User: The target is the S1-like domain of translation initiation factor 1A from Saccharolobus islandicus.

Target sequence: PSRDVPKPEEGQTICVVKKMLGGDHLVVLCMDGKERLARIPGKIRKKMWMREGDVVLVGIWDFQPNRCDILYKYG

Starting nanobody: EVQLVESGGGVVQPGGSLRLSCAASGFKISKYVLYWYRQAAGIERELIASIFSEDWTFYVKSVKGRFTISRDNSENTMYLQMNSLRAEDTGLYYCATLKPRDPGGTPNFHWGQGTLVTVSS

Modelled complex:
């Protein structure tokens, strides 16, 4: 297998950046129609410039499913 | 300009099938999440299915197993195959995508005008 982009695994989904909140946080709208507060983890923050409309892979938090971490930016 | 134009709606008997199309212009659908929503009388518009590249899809429980979302990037068109239709599926069906920017800031879907599906005997 060649270079595949990451695929959603259990606890992950695809979302669209809806609004930048400043700092490391943003609002995403996910494929299930739910809005979530997303965080850009520090280890990828320096390599990633986010803007409204970007499509991202997120990991949904276990006991706070309205929150997620950004894992990858497609595109 | 982003445009979405739905087609394929009509009147069909319970148990029947319809295929809806959403022709997009002004952007490449391969780069965006696309959604189907529907609106029945007296009910707010509800998400029913969504798709991203490589056929990653989501379905709400009421349509899973009966509806299939798909897309053809070369035709810049999304589809909804609706099988085993029920009276409860009657409504106006919209395709949508989120625009990159909207001054004023609340959820900013770009919507088509909708295509009417009526399931009756």
């Amino acid at each position: 297998p060649s270079r595949d982009v990451p695929k959603p695994e259990e606890g992950q989904t695809i979302c669209v950046v809806k609004k930048m909140l400043g700092g490391d946080h943003l609002v995403v709208l996910c494929m299930d129609g739910k809005e979530r507060l997303a965080r850009i983890p520090g280890k990828i923050r320096k390599k990633m410039w986010m803007r409204e409309g970007d499509v991202v892979l997120v990991g949904i938090w276990d006991f706070q499913p309205n929150r997620c971490d950004i894992l990858y930016k497609y595109g | 300009e982003v445009q979405l134009v739905e087609s394929g709606g009509g009147v069909v008997q319970p148990g029947g099938s319809l295929r809806l199309s959403c022709a997009a212009s002004g952007f490449k659908i391969s780069k965006y999440v696309l959604y189907w929503y529907r609106q029945a009388a007296g009910i707010e518009r509800e998400l029913i299915a969504s798709i991203f590249s490589e056929d990653w899809t989501f379905y709400v429980k009421s349509v899973k197993g009966r509806f299939t979302i798909s897309r053809d990037n070369s035709e810049n068109t999304m589809y909804l195959q609706m099988n085993s239709l029920r009276a409860e599926d009657t409504g106006l069906y919209y395709c949508a995508t989120l625009k990159p920017r909207d001054p004023g800031g609340t959820p900013n879907f770009h919507w088509g005008q909708g295509t009417l599906v009526t399931v009756s005997s």

All structures and outcomes here are computed predictions, not measurements.

With each chain numbered sequentially, is predicted binding worse or better with Glu54→Trp and Trp56→Leu in the binder's CDR2?

Advisor: Neither; about the same. Glu54 has no steady contact, whereas Trp54 reaches target Val5, Lys7 and Tyr74. Leu56 keeps target Pro8 and Ile14 and adds Met31, but gives up Pro6, Lys7 and Tyr74. One ring may be standing in for the other. The starting design stays.

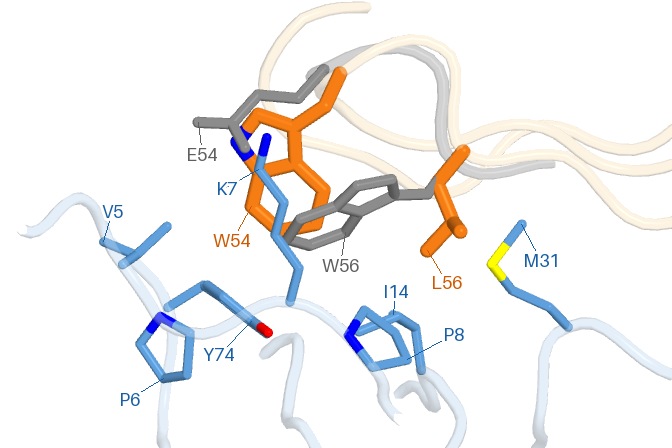
Trp56→Leu and Glu54→Trp, with old side chains gray, new ones orange, and target residues, including Lys7, Pro8, Ile14 and Tyr74, blue. Each close-up shows one of several predicted models, with close polar atoms joined by dashes; the text follows the consensus of the predictions, so the two can differ.

User: Is modelled binding lower or higher after Lys31→Tyr in CDR1 and Phe58→His in CDR2?

Advisor: Essentially the same, so neither is kept. Tyr31 only grazes target Val55, as the lysine does. His58 lies against target Met31 and Asp32 like the phenylalanine, suggesting that a more polar ring can serve here.

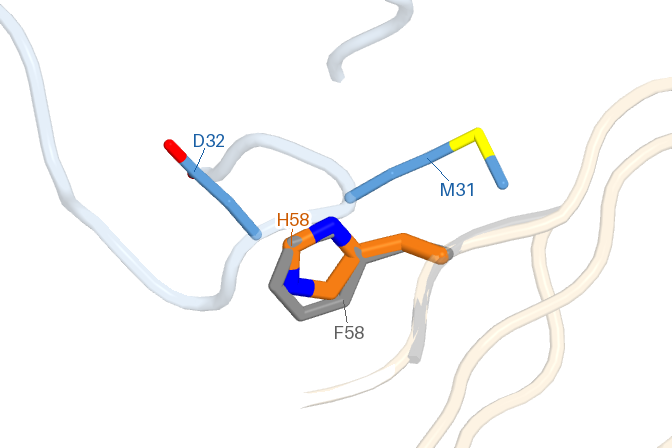
Phe58→His beside target Met31 and Asp32.

User: Are Lys31→Arg and Glu54→Phe expected to enhance or reduce affinity?

Advisor: They are expected to enhance it slightly. Arg31 brushes target Gly75 as well as Val55, and binder position 54 has no steady contact before or after, so the contacts do not explain the gain. This mutant becomes the best design so far.

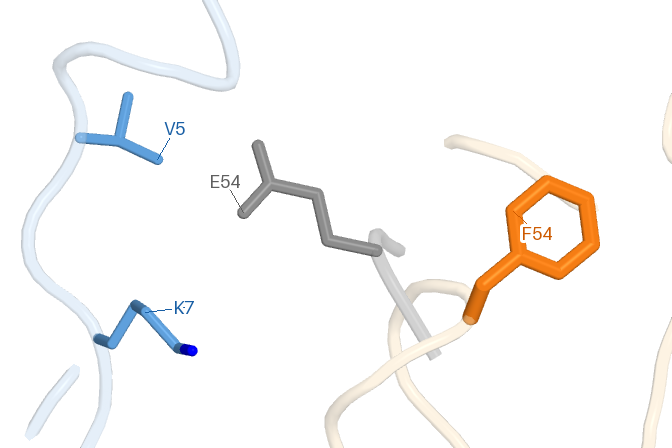
Glu54→Phe with target Val5 and Lys7.

User: Is the predicted effect on affinity of Val33→Ile in CDR1 and Pro107→Leu in CDR3 positive, negative, or null?

Advisor: Positive, and both are carried forward. Val33 touches target Val16 and Met31; the larger isoleucine keeps Met31 and trades Val16 for Ile14, Cys15 and Val55, plausibly filling this hydrophobic surface better. Binder residue 107 shifts from target Lys18 and Glu52 to Glu52 and Gly53. Binder Tyr35 also gains a hydrogen bond to the backbone of target Cys30. Either substitution could be responsible.

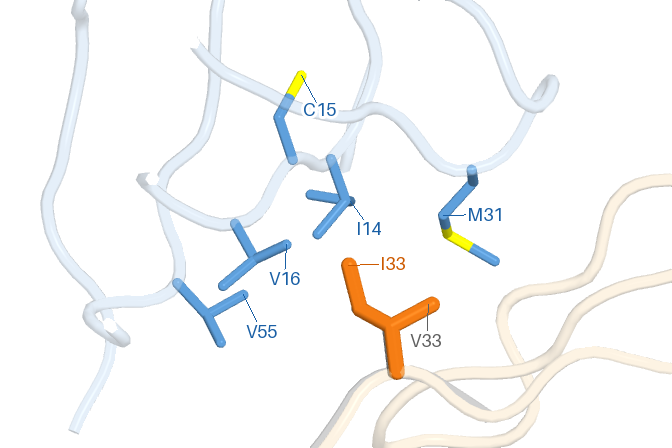
Val33→Ile among target Ile14, Cys15, Val16, Met31 and Val55.

User: Is computed binding worse or better with Phe58→Tyr and, in CDR3, Pro100→Arg?

Advisor: Neither, and the mutant is set aside. Tyr58 preserves the ring's contacts with target Met31 and Asp32. Arg100 forms a salt bridge with target Glu52 where the proline has no lasting partner, but the pair brings no net benefit.

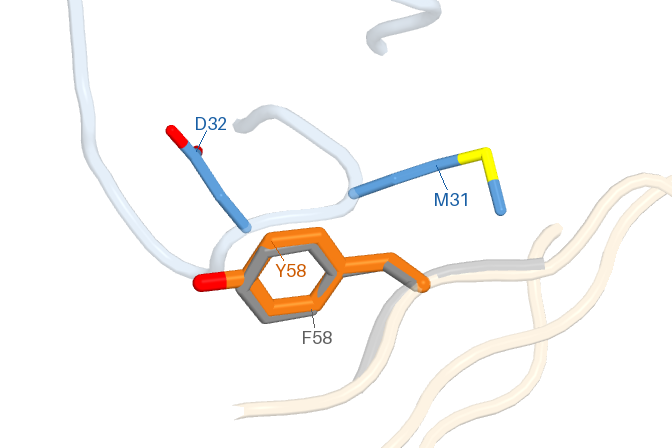
Phe58→Tyr next to target Met31 and Asp32.

User: Is predicted binding lower or higher after Phe52→Asp and Ser53→Ile in CDR2?

Advisor: About the same. Phe52 covers target Ile14, Met31, Val55 and Tyr74, while the aspartate retains only Met31. However, Ile53 reaches target Val55, unlike the serine, and binder Phe54 picks up target Pro1 and Tyr74. These hydrophobic neighbours may make up for the missing ring. Neither substitution is kept.

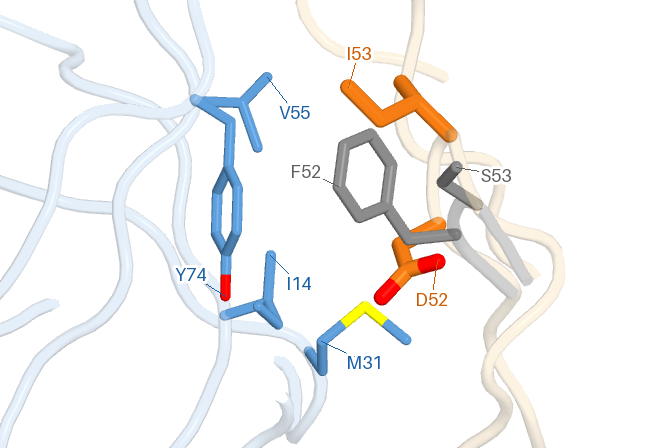
Phe52→Asp and Ser53→Ile with target Ile14, Met31, Val55 and Tyr74.

User: Are Lys28→Thr and Tyr32→Gln in CDR1 expected to be affinity-enhancing or affinity-reducing?

Advisor: Expected to be enhancing, and both join the best design so far. Neither position steadily touches the target before or after. Elsewhere, binder Tyr35 gains contact with target Leu29, and binder Leu107 forms a backbone-to-backbone hydrogen bond with target Lys18. The effect may be indirect, through the way the loops settle.

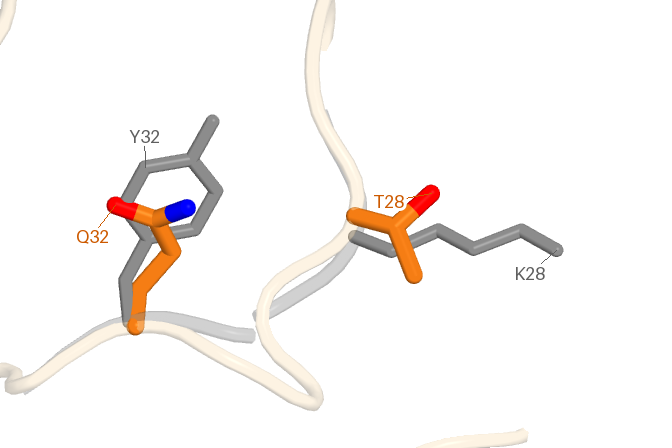
Lys28→Thr and Tyr32→Gln, with no target residue near enough to show.

User: Is the modelled effect on affinity of Trp56→Ile and, in CDR3, Asn108→Gly positive, negative, or null?

Advisor: Negative, so both are dropped. Trp56 spans target Lys7, Pro8, Ile14 and Tyr74; isoleucine reaches only Pro8 and Met31. The backbone bond to target Lys18 also disappears. Losing the broad ring is a plausible cause, although Gly108, which like the asparagine has no stable contact, could loosen CDR3.

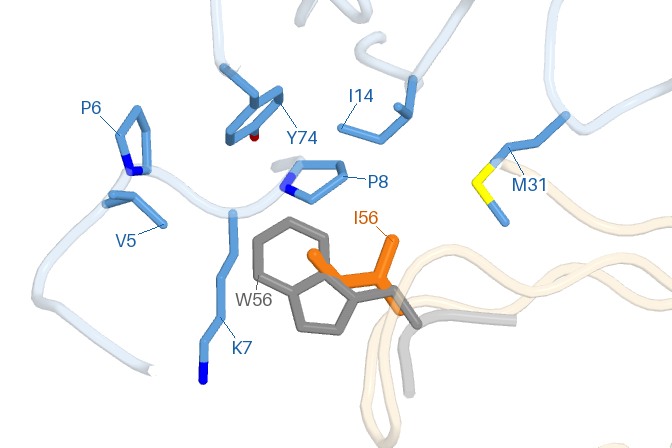
Trp56→Ile near target Lys7, Pro8, Ile14, Met31 and Tyr74.

User: Is predicted binding worse or better with Leu98→Met and Leu107→Trp in CDR3?

Advisor: Worse. Met98 keeps target Val16 and Leu29 and adds Lys18. Trp107 still meets target Glu52 and Gly53, but loses the leucine's packing and backbone bond with Lys18. The bulky ring may fit poorly, though the methionine could share the blame. Both leucines stay.

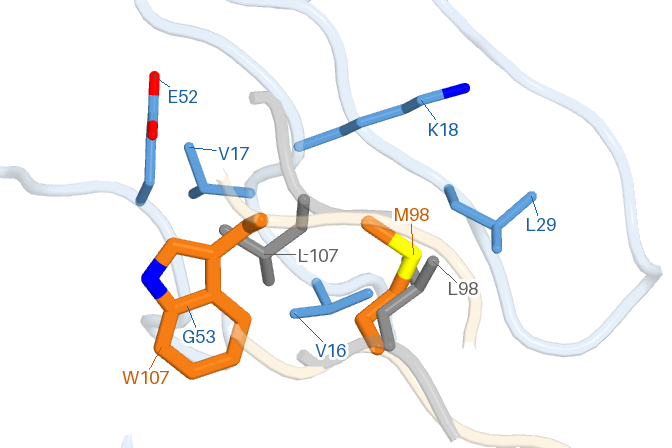
Leu107→Trp and Leu98→Met with target Val16, Lys18, Leu29, Glu52 and Gly53.

User: Is computed binding lower or higher after Leu98→Ile and Leu107→Glu?

Advisor: Essentially the same. Ile98 adds target Lys18 to Val16 and Leu29, while Glu107 loses all the leucine's steady contacts. Other CDR3 residues may compensate: binder Lys99 makes a backbone hydrogen bond to target Lys18, and binder Arg101 a salt bridge with target Glu52. The mutant is not adopted.

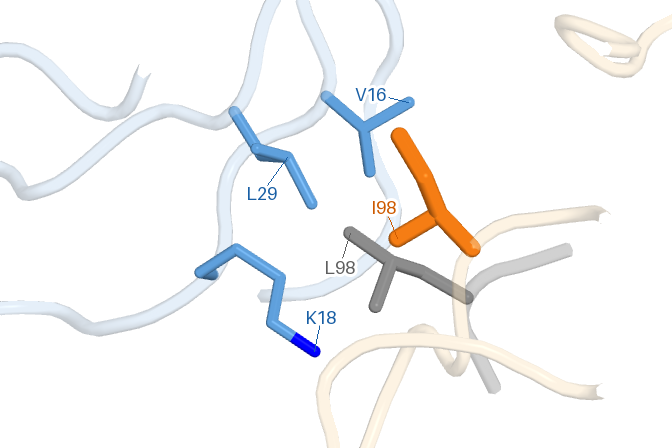
Leu98→Ile beside target Val16, Lys18 and Leu29.

User: Are Thr106→Gln and Leu107→Val in CDR3 expected to enhance or reduce affinity?

Advisor: They are expected to reduce it slightly, and are not kept. Gln106 loses the threonine's faint contact with target Lys18 and Lys19. Val107 still touches target Lys18 and Glu52, but lacks the Gly53 contact and the backbone bond, perhaps because a shorter, β-branched residue seats the loop differently.

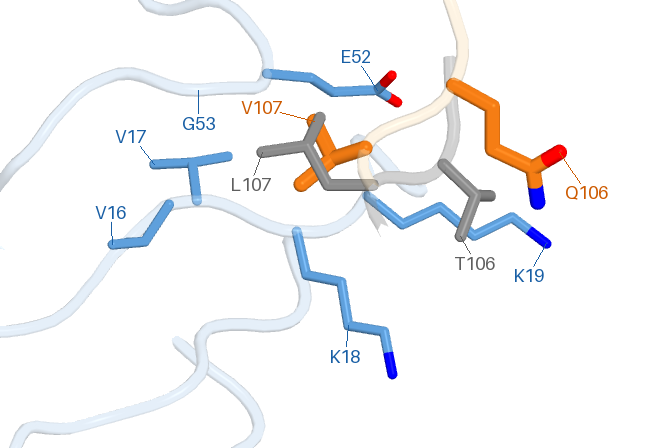
Leu107→Val and Thr106→Gln near target Lys18, Lys19, Glu52 and Gly53.

User: Is the predicted effect on affinity of Trp56→Gln and Thr57→Ile in CDR2 positive, negative, or null?

Advisor: Roughly null. Gln56 holds target Pro8 and Ile14 but releases Lys7 and Tyr74, and binder residue 57 only skims target Met31 either way. Binder Asp55 gains a salt bridge with target Lys7, but that also appears with Trp56→Ile and Asn108→Gly, so retaining target Ile14 may be the more telling difference. The best design so far stands.

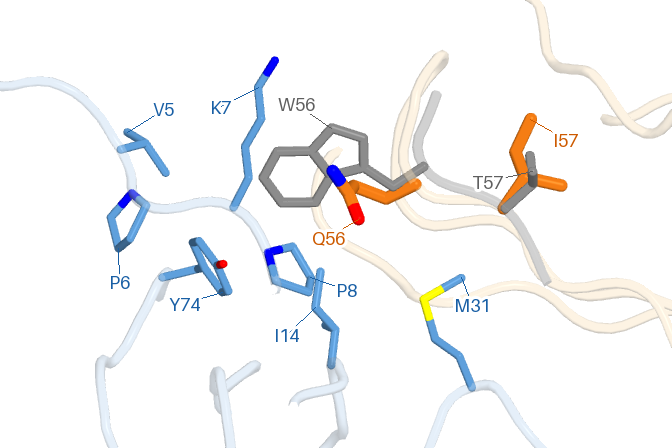
Trp56→Gln and Thr57→Ile with target Lys7, Pro8, Ile14, Met31 and Tyr74.

User: Is modelled binding worse or better with Phe52→Asp and Trp56→Ile together?

Advisor: Far worse, so both rings stay. Asp52 touches only target Met31, and Ile56 meets target Lys7, Pro8 and Met31, leaving neither on Ile14 or Tyr74. Binder Tyr35 also loses its hydrogen bond to target Cys30. The two rings cover overlapping hydrophobic surface, which may make losing both especially costly.

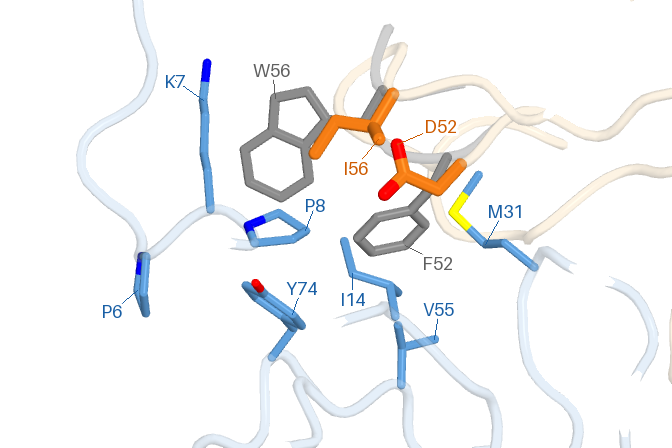
Trp56→Ile and Phe52→Asp among target Pro8, Ile14, Met31, Val55 and Tyr74.

User: Is predicted binding lower or higher after Trp56→Asp and Thr106→Lys?

Advisor: Much lower, and the mutant is discarded. It has no reliable predicted placement on the target, so its contacts cannot be read. Thr106 only grazes the target while Trp56 lies across a largely nonpolar patch, making the small, charged aspartate the likelier cause, though the lysine cannot be excluded.

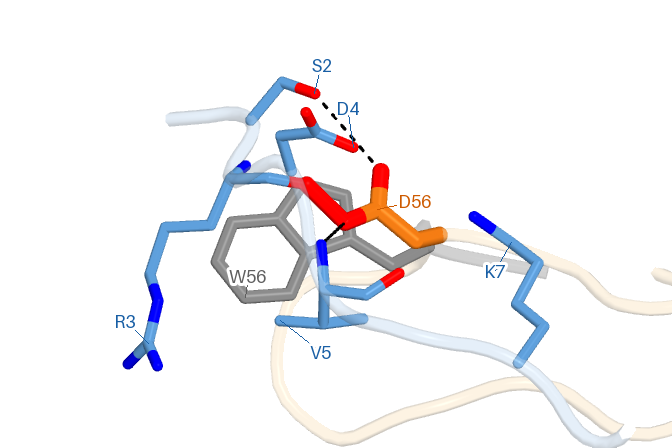
Trp56→Asp, with the old binder laid onto the new pose, near target Ser2, Arg3, Asp4, Val5 and Lys7.

User: Are Gly105→His and Thr106→Phe in CDR3 expected to be affinity-enhancing or affinity-reducing?

Advisor: Expected to be neither, so they are left out. Both original residues touch the target only lightly, as does His105. Phe106 gains a backbone hydrogen bond to target Glu52 while binder Leu107 loses its bond and packing with target Lys18, possibly an even trade.

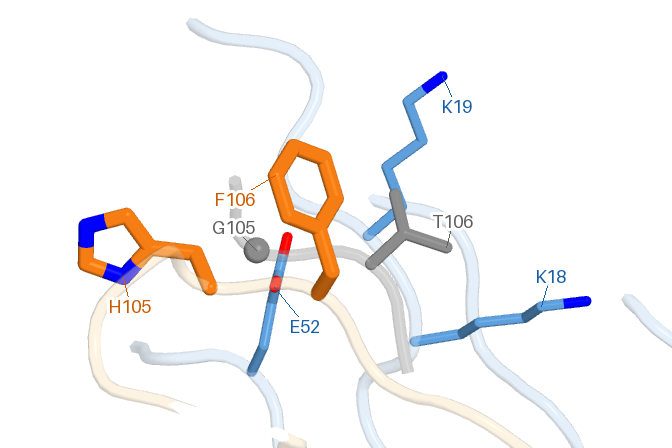
Thr106→Phe and Gly105→His beside target Lys18, Lys19 and Glu52.

User: Is the computed effect on affinity of Arg101→Asp and Phe109→Met in CDR3 positive, negative, or null?

Advisor: Essentially null, and neither is adopted. Binder position 101 has no steady partner with either charge. Met109 rests on target Leu29 as the phenylalanine does, suggesting that this hydrophobic contact does not need a ring.

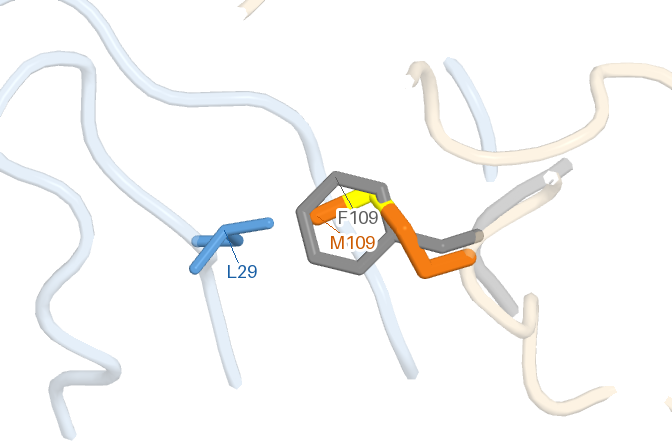
Phe109→Met next to target Leu29.

User: Which design is best overall, and what does this target want from a binder?

Advisor: The best carries Lys28→Thr, Lys31→Arg, Tyr32→Gln, Val33→Ile, Glu54→Phe and Pro107→Leu. It is predicted to bind far better than the start, with a confidently modelled interface.

Final sequence: EVQLVESGGGVVQPGGSLRLSCAASGFTISRQILYWYRQAAGIERELIASIFSFDWTFYVKSVKGRFTISRDNSENTMYLQMNSLRAEDTGLYYCATLKPRDPGGTLNFHWGQGTLVTVSS

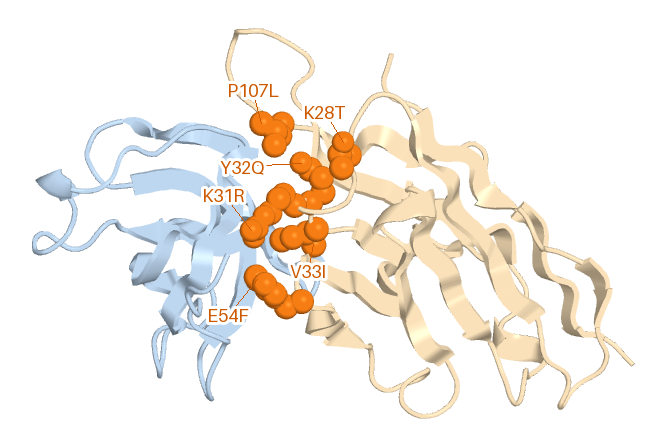
The final complex, with the target pale blue, the binder pale orange and the substituted side chains as orange spheres.

The predictions favor hydrophobic cover over the target's strands around Ile14, Val16, Leu29, Val55 and Tyr74, and over its loop residue Met31. Binder Ile33, Phe52 and Trp56 supply much of this, with nonpolar Leu98 and Phe109 alongside. Binder Tyr35 and Ser50 add hydrogen bonds to the target backbone at Cys30 and Met31, while binder Leu47 and a ring at position 58 rest on target Asp32.

At binder position 107, the predictions lean toward a medium-sized leucine against target Lys18, Glu52 and Gly53. Mutants with tryptophan or valine there fare less well, though the backbone bond to Lys18 seems replaceable by other CDR3 bonds. CDR1 residues outside the interface also appear to matter. Since all substitutions come in pairs, these individual preferences are inferences.

Added salt bridges come with no net predicted gain. Above all, the predictions favor keeping aromatic side chains at binder positions 52 and 56, and avoiding aspartate at 56 or the loss of both rings at once.